# Designing a minibinder against a bacterial thioesterase

The target was a thioesterase from an unclassified bacterium.

Target sequence: MTHTLRIKVRGYHCDFYGHVNNARYLEFLEEARWGFLEDGLDLAEWKARGLGFVVTEVTIKYRRPAGLNAVLEVRTRTGSLGPRGGVILQDVVLVESGELAASAQITFAVIDLARGKAVPLDGEIAETLGRSLPPADGKDAS

Starting binder sequence: SPNRYGLTFRIKLKPTFEPDGSLPKFPVEVVVVDEVEGVDEEDIEEIKEDLAEVAPRTATFLFRKQ

A model of the two together, with the target as the first chain:
């Protein structure tokens, strides 16, 4: 399942050239990840357990500018899951044209903050994030 | 930014976890991964600086400093 968030570009998003500042996209991606995780996880329980979702790498490609008053749609899904973390995939789409403004891969780990250690990505956490994964081999995929 | 289309950046955040349970620190490294012909190196460095400034505060979910 893909989560979506719409953002209208305002003047404070833009740089001197009249387009969304390249680093601003990181903030859009963060907001969308909050929404994505809130839909699938009991965040109050995570906080009570002292768990954090920590980004360790972002790979971002800039494709097209987004100007004032453009409507962006940030699409978020789980790309893969590993033993102690995974990858979240995020696309930023210009709604009017259907073209990509940016695309990103977000590498993350779930951290037990009291211990300072990554926790195994298993059980309820892996199950919840796994609902957003693409089908593994195309059996009845739609 | 003048010509940044097709550029790909990799932002590495290396949290340092302290045994005393203090919050992780996020040293940041930004590299360009996929360059496009005609992009000014000064613009690339400016983008890298902006990304390095913003990335650490967008990298943590659920834990705000009290």
């Amino acid at each position: 399942m893909t989560h979506t968030l719409r953002i209208k570009v305002r003047g404070y998003h833009c740089d001197f050239y009249g387009h969304v500042n390249n680093a601003r996209y990181l903030e859009f991606l963060e907001e969308a990840r909050w929404g994505f995780l809130e839909d699938g996880l009991d965040l109050a329980e995570w906080k009570a357990r002292g768990l954090g979702f920590v980004v360790t790498e972002v790979t971002i490609k800039y494709r097209r500018p987004a100007g004032l008053n453009a409507v962006l749609e940030v699409r978020t899904r789980t790309g893969s899951l590993g033993p102690r973390g995974g990858v979240i995939l995020q696309d930023v789409v210009l709604v009017e044209s259907g073209e990509l403004a940016a695309s990103a891969q977000i590498t993350f780990a779930v951290i037990d903050l009291a211990r300072g250690k990554a926790v195994p990505l298993d059980g309820e956490i892996a199950e919840t994030l796994g609902r957003s994964l693409p089908p593994a081999d195309g059996k009845d995929a739609s | 930014s003048p010509n940044r289309y097709g550029l790909t950046f990799r932002i590495k955040l290396k949290p340092t976890f302290e045994p005393d349970g203090s919050l992780p620190k996020f040293p940041v490294e930004v590299v360009v991964v996929d360059e496009v012909e005609g992009v000014d190196e000064e613009d690339i460095e400016e983008i890298k600086e902006d990304l390095a400034e913003v990335a650490p505060r967008t990298a943590t979910f659920l834990f705000r400093k009290q």

All structures and binding outcomes here were predicted by computation, and none was measured.

## 1. V33I, T60S and F61Q

The call for V to I at position 33, T to S at 60 and F to Q at 61 was that predicted binding went up. All three were carried forward.

In a binder loop, F61 had packed against target W34, L37, L43 and F53. Q61 kept the W34 and L37 packing and the backbone hydrogen bond with F53, and added a hydrogen bond to the target's E30 backbone. An amide may suit this partly polar site, although it was not tested alone. Binder I33 and S60 made only light contact, while binder F63 gained a backbone bond with target L51.

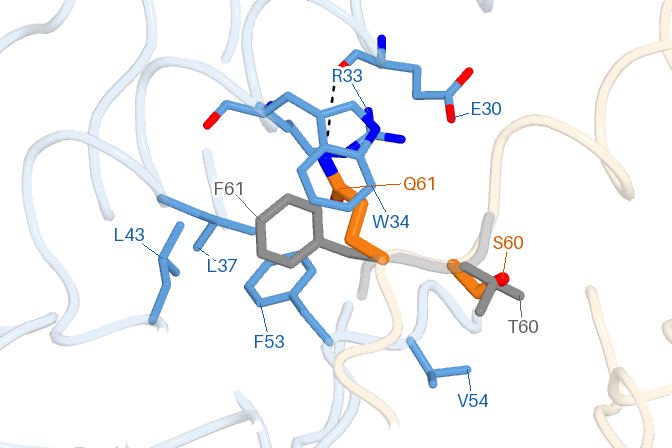
F61Q and T60S near target E30, R33, W34, L37, L43, F53 and V54, with old side chains gray, new ones orange and target residues blue. Here and below, any dashes link polar atoms that lie close in one sampled model; the description keeps to bonds found in a majority of the models.

## 2. F9V, I33L and A55D

For F to V at position 9, I to L at 33 and A to D at 55, the predicted verdict was a large loss.

On the binder's first strand, V9 kept the backbone bond with target I60 but lost the packing F9 had made on target Y62. Binder L33 still only grazed target T59. In the binder's helix, D55 gave up a light contact with target L26. Lost aromatic packing and a charge near a hydrophobic surface were both plausible costs.

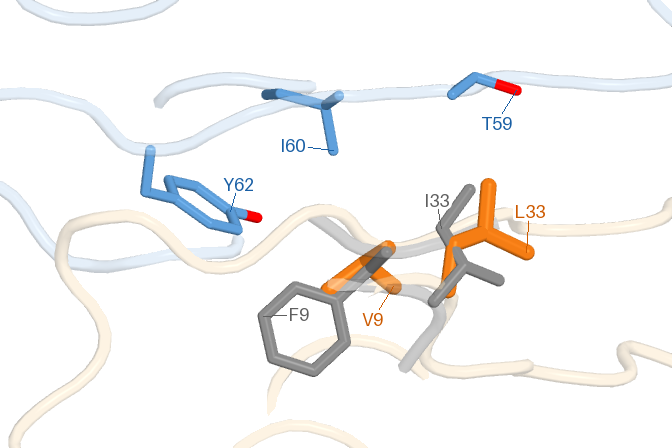
F9V and I33L with target T59, I60 and Y62.

## 3. F63M

With F to M at position 63, the binder was predicted to hold the target about as firmly. The substitution was not kept.

Binder loop residue F63 had packed against target W34, L43, W46, K47 and L51, whereas M63 only brushed W34 and K47. The unchanged outcome suggested that this packing was dispensable.

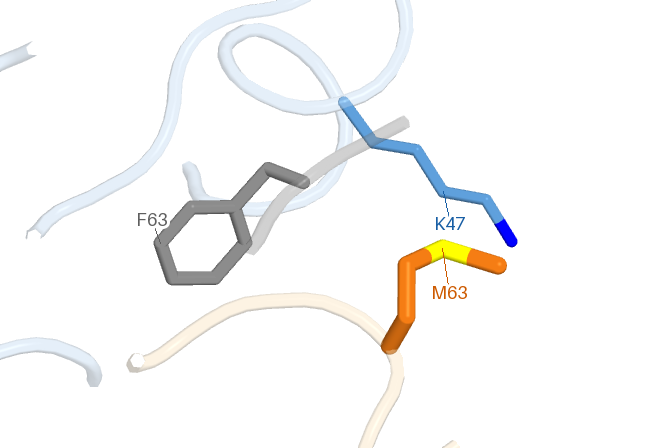
F63M with target K47, the old binder laid onto the new pose.

## 4. D20N

After D to N at position 20, the best design so far was roughly matched in predicted binding, and it stayed in place.

Neither side chain at this binder loop position made steady target contact, which probably explained why removing the charge mattered little.

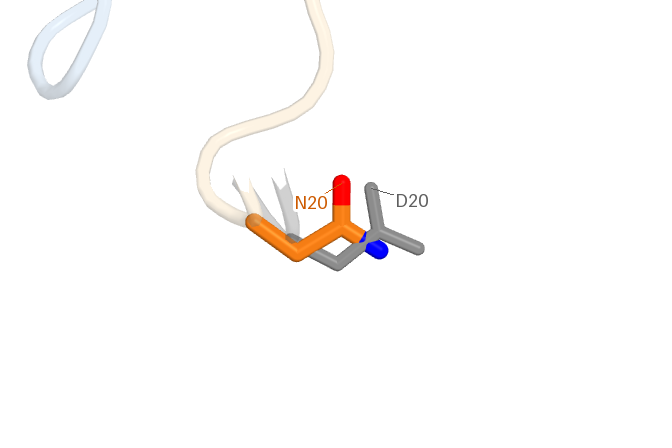
D20N, with no target residue close enough to be drawn.

## 5. Y5F, L62E and Q66E

Y to F at position 5, L to E at 62 and Q to E at 66 gave a far worse predicted binder, which could not be placed on the target with confidence.

Binder Y5 had rested on target R63, R64 and P65, and binder L62 on target L113, while Q66 had no steady partner. Removing the tyrosine hydroxyl or charging a hydrophobic contact might have hurt, but the uncertain structure left the cause open.

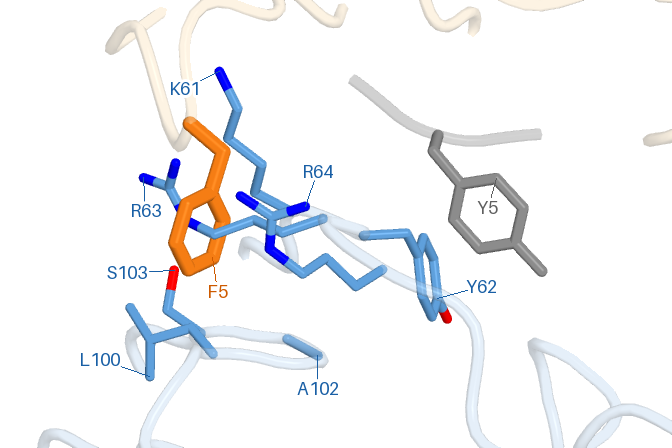
Y5F with target K61, Y62, R63, R64, L100, A102 and S103, the variant laid onto the earlier design's pose.

## 6. F9L, F26L and V54G

A variant with F to L at position 9, F to L at 26 and V to G at 54 was built from the best design so far. It was predicted to be much the weaker binder.

Binder L9 preserved the contacts with target I60 and Y62, but L26, on the binder's second strand, no longer reached target V54. In the binder's helix, V54 had packed on target A23, L26 and E27, and glycine only skimmed the first two. Smaller side chains probably left these surfaces poorly covered, and glycine can also destabilize a helix.

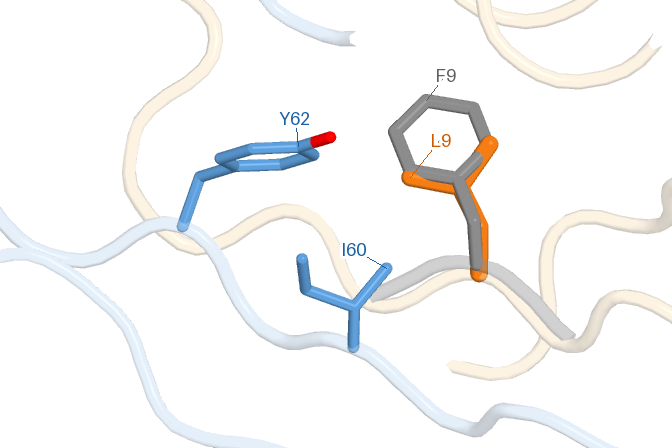
F9L with target I60 and Y62.

## 7. L7K, F9L and L62F

The call for L to K at position 7, F to L at 9 and L to F at 62 was that predicted binding fell sharply.

Binder K7 and L9 kept their backbone bonds with target Y62 and I60. Binder F62 packed on target W46 and G52, whereas the leucine had lain on L113. Binder T8 lost its packing on target K61, and binder P15 on target V54 and T56. The strand may have fitted less closely, though no single substitution could be blamed.

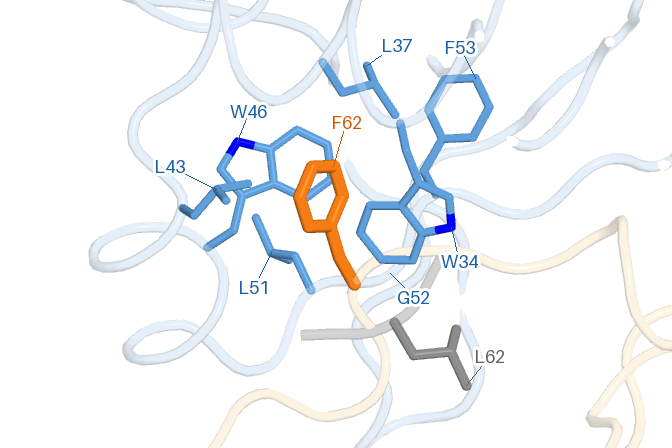
L62F with target W34, L37, L43, W46, L51, G52 and F53.

## 8. Y5F, K12N, R57K and R64L

For Y to F at position 5, K to N at 12, R to K at 57 and R to L at 64, the predicted verdict was a heavy loss, with no reliable model of the complex.

Binder K12 had packed on target E57, binder R57 had formed a salt bridge with target E27, and binder R64 had lain against target L113. As in variant 5, an uncertain structure accompanied the replacement of binder Y5. That hinted at a role for its hydroxyl near target R63 and R64, without isolating one.

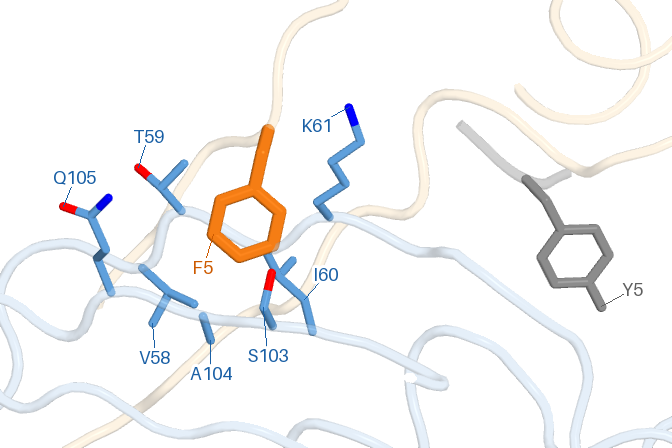
Y5F with target V58, T59, I60, K61, S103, A104 and Q105, the variant laid onto the earlier design's pose.

## 9. L23A, D34E, V36P and R64P

With L to A at position 23, D to E at 34, V to P at 36 and R to P at 64, the binder was predicted to hold the target more firmly. All four were carried forward.

On the binder's second strand, D34 had hardly reached target K61, whereas the longer E34 formed a salt bridge with it. Binder P64 packed on target K47 instead of L113. Binder positions 23 and 36 stayed clear of the target. The salt bridge and proline stiffening of the loops were possible sources of the gain.

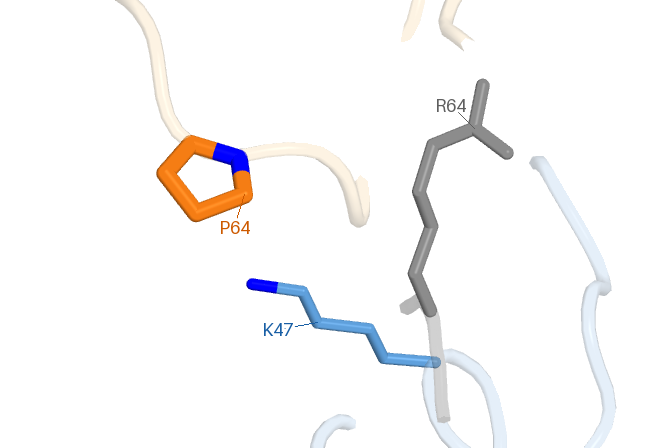
R64P with target K47, the old binder laid onto the new pose.

## 10. R10H, P15I, P24E and L62M

After R to H at position 10, P to I at 15, P to E at 24 and L to M at 62, the best design so far remained the better predicted binder.

Binder position 10 moved from target E57 to T59 and K61. Binder F9 and I11 gained backbone bonds with target Y62 and I60, and binder G6 lost its bond with Y62, suggesting that the strand had slipped into a less favorable register. Binder I15 bonded to the target's T56 backbone but lost proline's packing on target V54. Binder position 62 traded target L43 and W46 for L113, while position 24 remained out of contact.

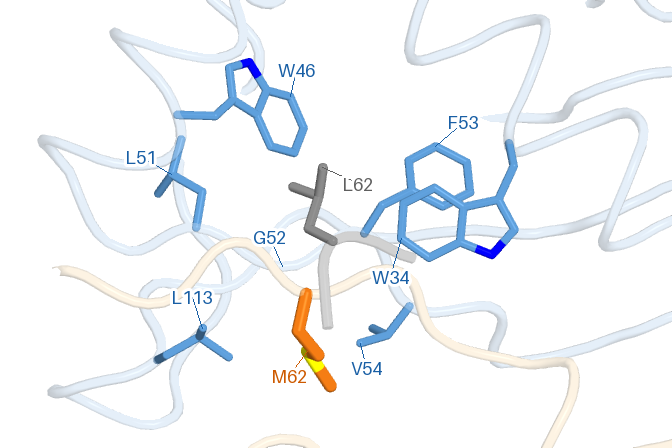
L62M with target W34, W46, L51, G52, F53, V54 and L113.

## 11. P19M, A59S and L62D

P to M at position 19, A to S at 59 and L to D at 62 gave a far worse predicted binder, and its placement was uncertain.

Binder P19 had grazed target A114, and binder A59 had made a backbone bond with target V55. Binder L62 had packed on target L43 and W46, a hydrophobic surface that would offer aspartate little. This echoed the glutamate in variant 5, though both came with other substitutions.

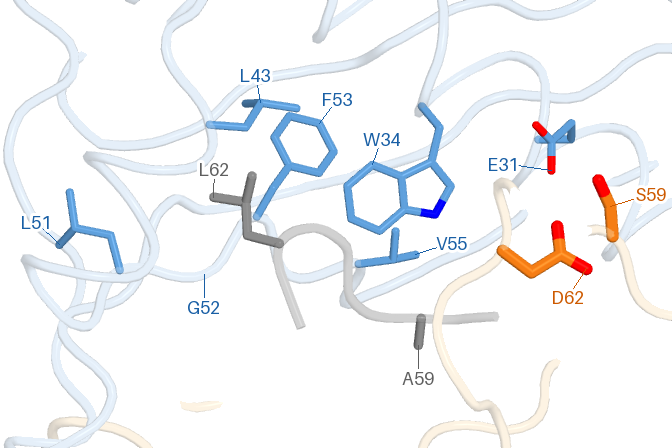
L62D and A59S with target E31, W34, L43, L51, G52, F53 and V55, the variant laid onto the earlier design's pose.

## 12. F9Y, D50M and A59Y

The variant with F to Y at position 9, D to M at 50 and A to Y at 59 was expected to bind much more weakly than the best design so far.

Binder Y9 kept phenylalanine's contacts, and binder M50, like the aspartate, only brushed target N21 and A23. In the binder's helix, Y59 lost the backbone bond that alanine had made with target V55. A bulky ring may have prevented that close approach.

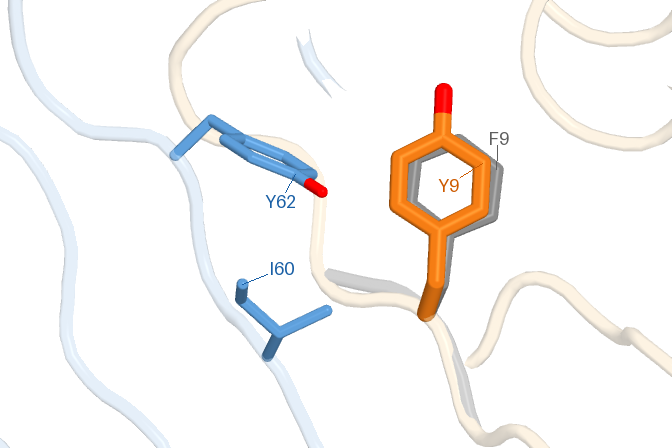
F9Y with target I60 and Y62.

## 13. P19I, A55L and Q61R

The call for P to I at position 19, A to L at 55 and Q to R at 61 was that predicted binding dropped steeply.

Binder R61 formed a salt bridge with target E30 but lost glutamine's hydrogen bonds to target E30, R33 and F53, along with its packing on W34 and L37. One charge pair was probably a poor exchange for that network. Binder L55 packed on target L26 and V58 while binder I11 lost L26, suggesting competition for space. Binder I19 made no steady contact.

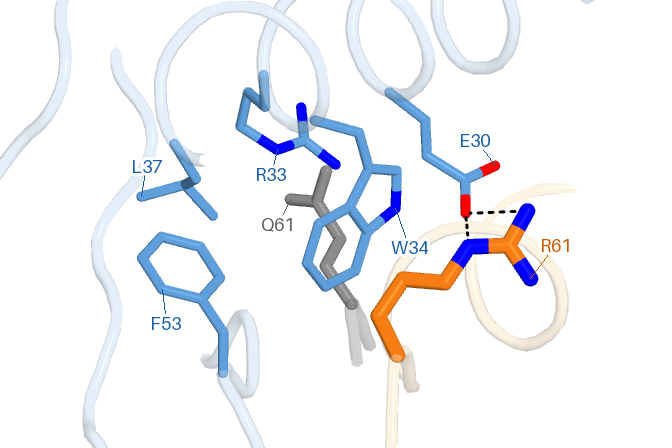
Q61R with target E30, R33, W34, L37 and F53.

## 14. F17A, P24F, L51W and Q61D

For F to A at position 17, P to F at 24, L to W at 51 and Q to D at 61, the predicted verdict was a large loss.

Binder D61 lost glutamine's network and sat near target E30, where like charges would repel. Binder A17 left target I111, L113 and G116, although binder F24 took over that patch. Binder W51 kept target L26 but traded A23 for I60 and Y62. The acid at 61 was a likely, though unproven, liability.

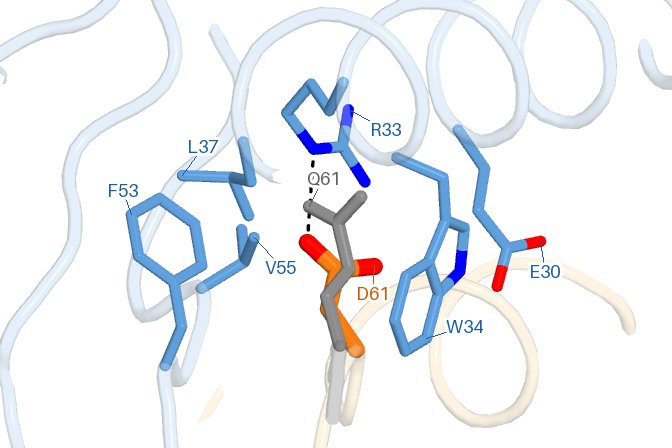
Q61D with target E30, R33, W34, L37, F53 and V55.

## 15. F9Y, K12L, A55L and F63Q

With F to Y at position 9, K to L at 12, A to L at 55 and F to Q at 63, the binder was predicted to hold the target less firmly.

Binder Y9 and L12 kept their predecessors' contacts, and binder position 63 moved from target L113 to L43 and K47. As in variant 13, binder L55 packed on target L26 and V58 while binder I11 lost L26, again suggesting crowding.

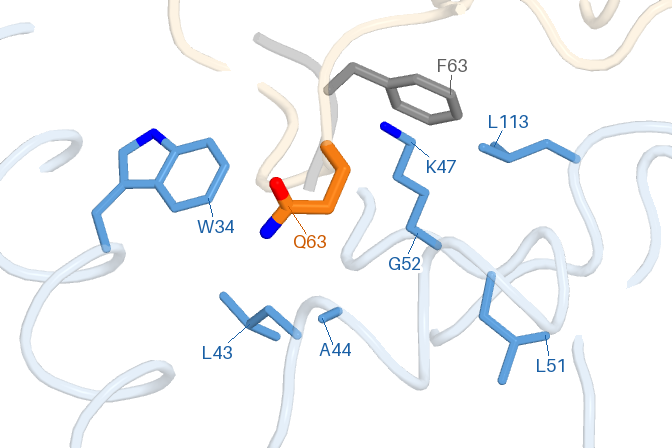
F63Q with target W34, L43, A44, K47, L51, G52 and L113.

## 16. P27K

After P to K at position 27, the best design so far was outperformed in predicted binding. The substitution was kept.

Neither residue at this position on the binder's second strand made steady target contact, so direct contacts did not explain the gain. Binder F63 newly packed on target I111. Removing proline may have helped the strand's geometry.

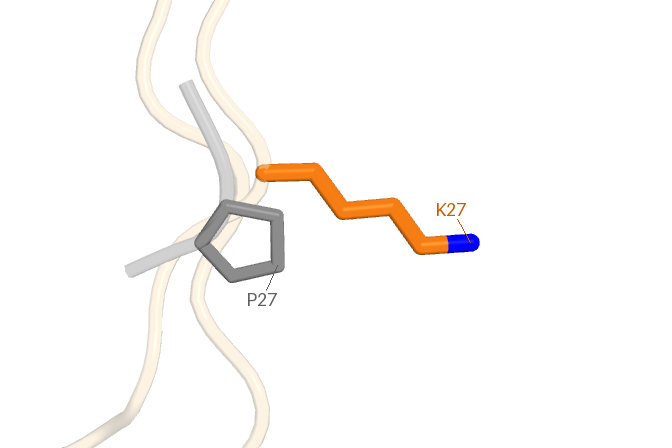
P27K, with no target residue close enough to be drawn.

## The final design and what the predictions favored

The best design overall combined variants 1, 9 and 16. It had a confidently modelled interface and was predicted to bind far better than the start.

Final binder sequence: SPNRYGLTFRIKLKPTFEPDGSAPKFKVEVVVIEEPEGVDEEDIEEIKEDLAEVAPRTASQLFPKQ

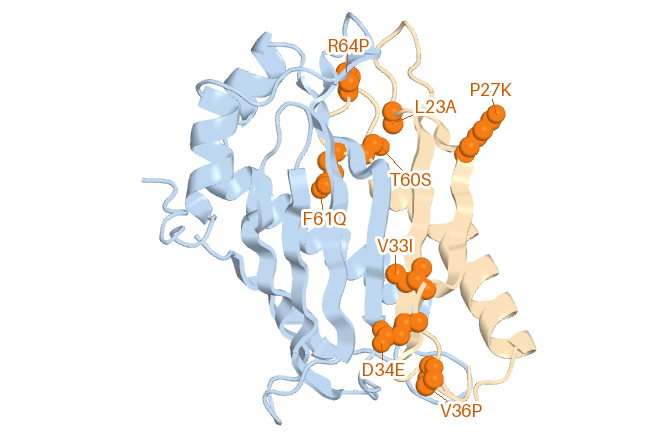
The final complex, with the target pale blue, the binder pale orange and side chains that differ from the start as orange spheres.

The predictions favored a binder strand paired in register with the target's T56 to Y62 backbone, carrying F9 against target Y62 and the hydrophobic I11 and L13 against target L26, V58 and V55. Nearby, they favored keeping binder Y5 on target R63 to P65 and an acid at 34 long enough to reach target K61.

In the binder's helix, they favored medium hydrophobic side chains at 51 and 54 over target A23 and L26, R57 opposite target E27, and alanine at 55 and 59. In the following loop, they favored a neutral amide at 61 to bond with target E30 and R33, and leucine at 62 against target W34, L43 and W46. Binder F17 and F26 covered target I111 and V54, while position 63 tolerated methionine. Away from the interface, lysine was preferred to proline at 27.

The predictions argued against charge at binder position 61, acids at 62, bulk at 55 or 59, and shrinking the hydrophobic anchors. These cautions were inferences from variants that carried several substitutions at once.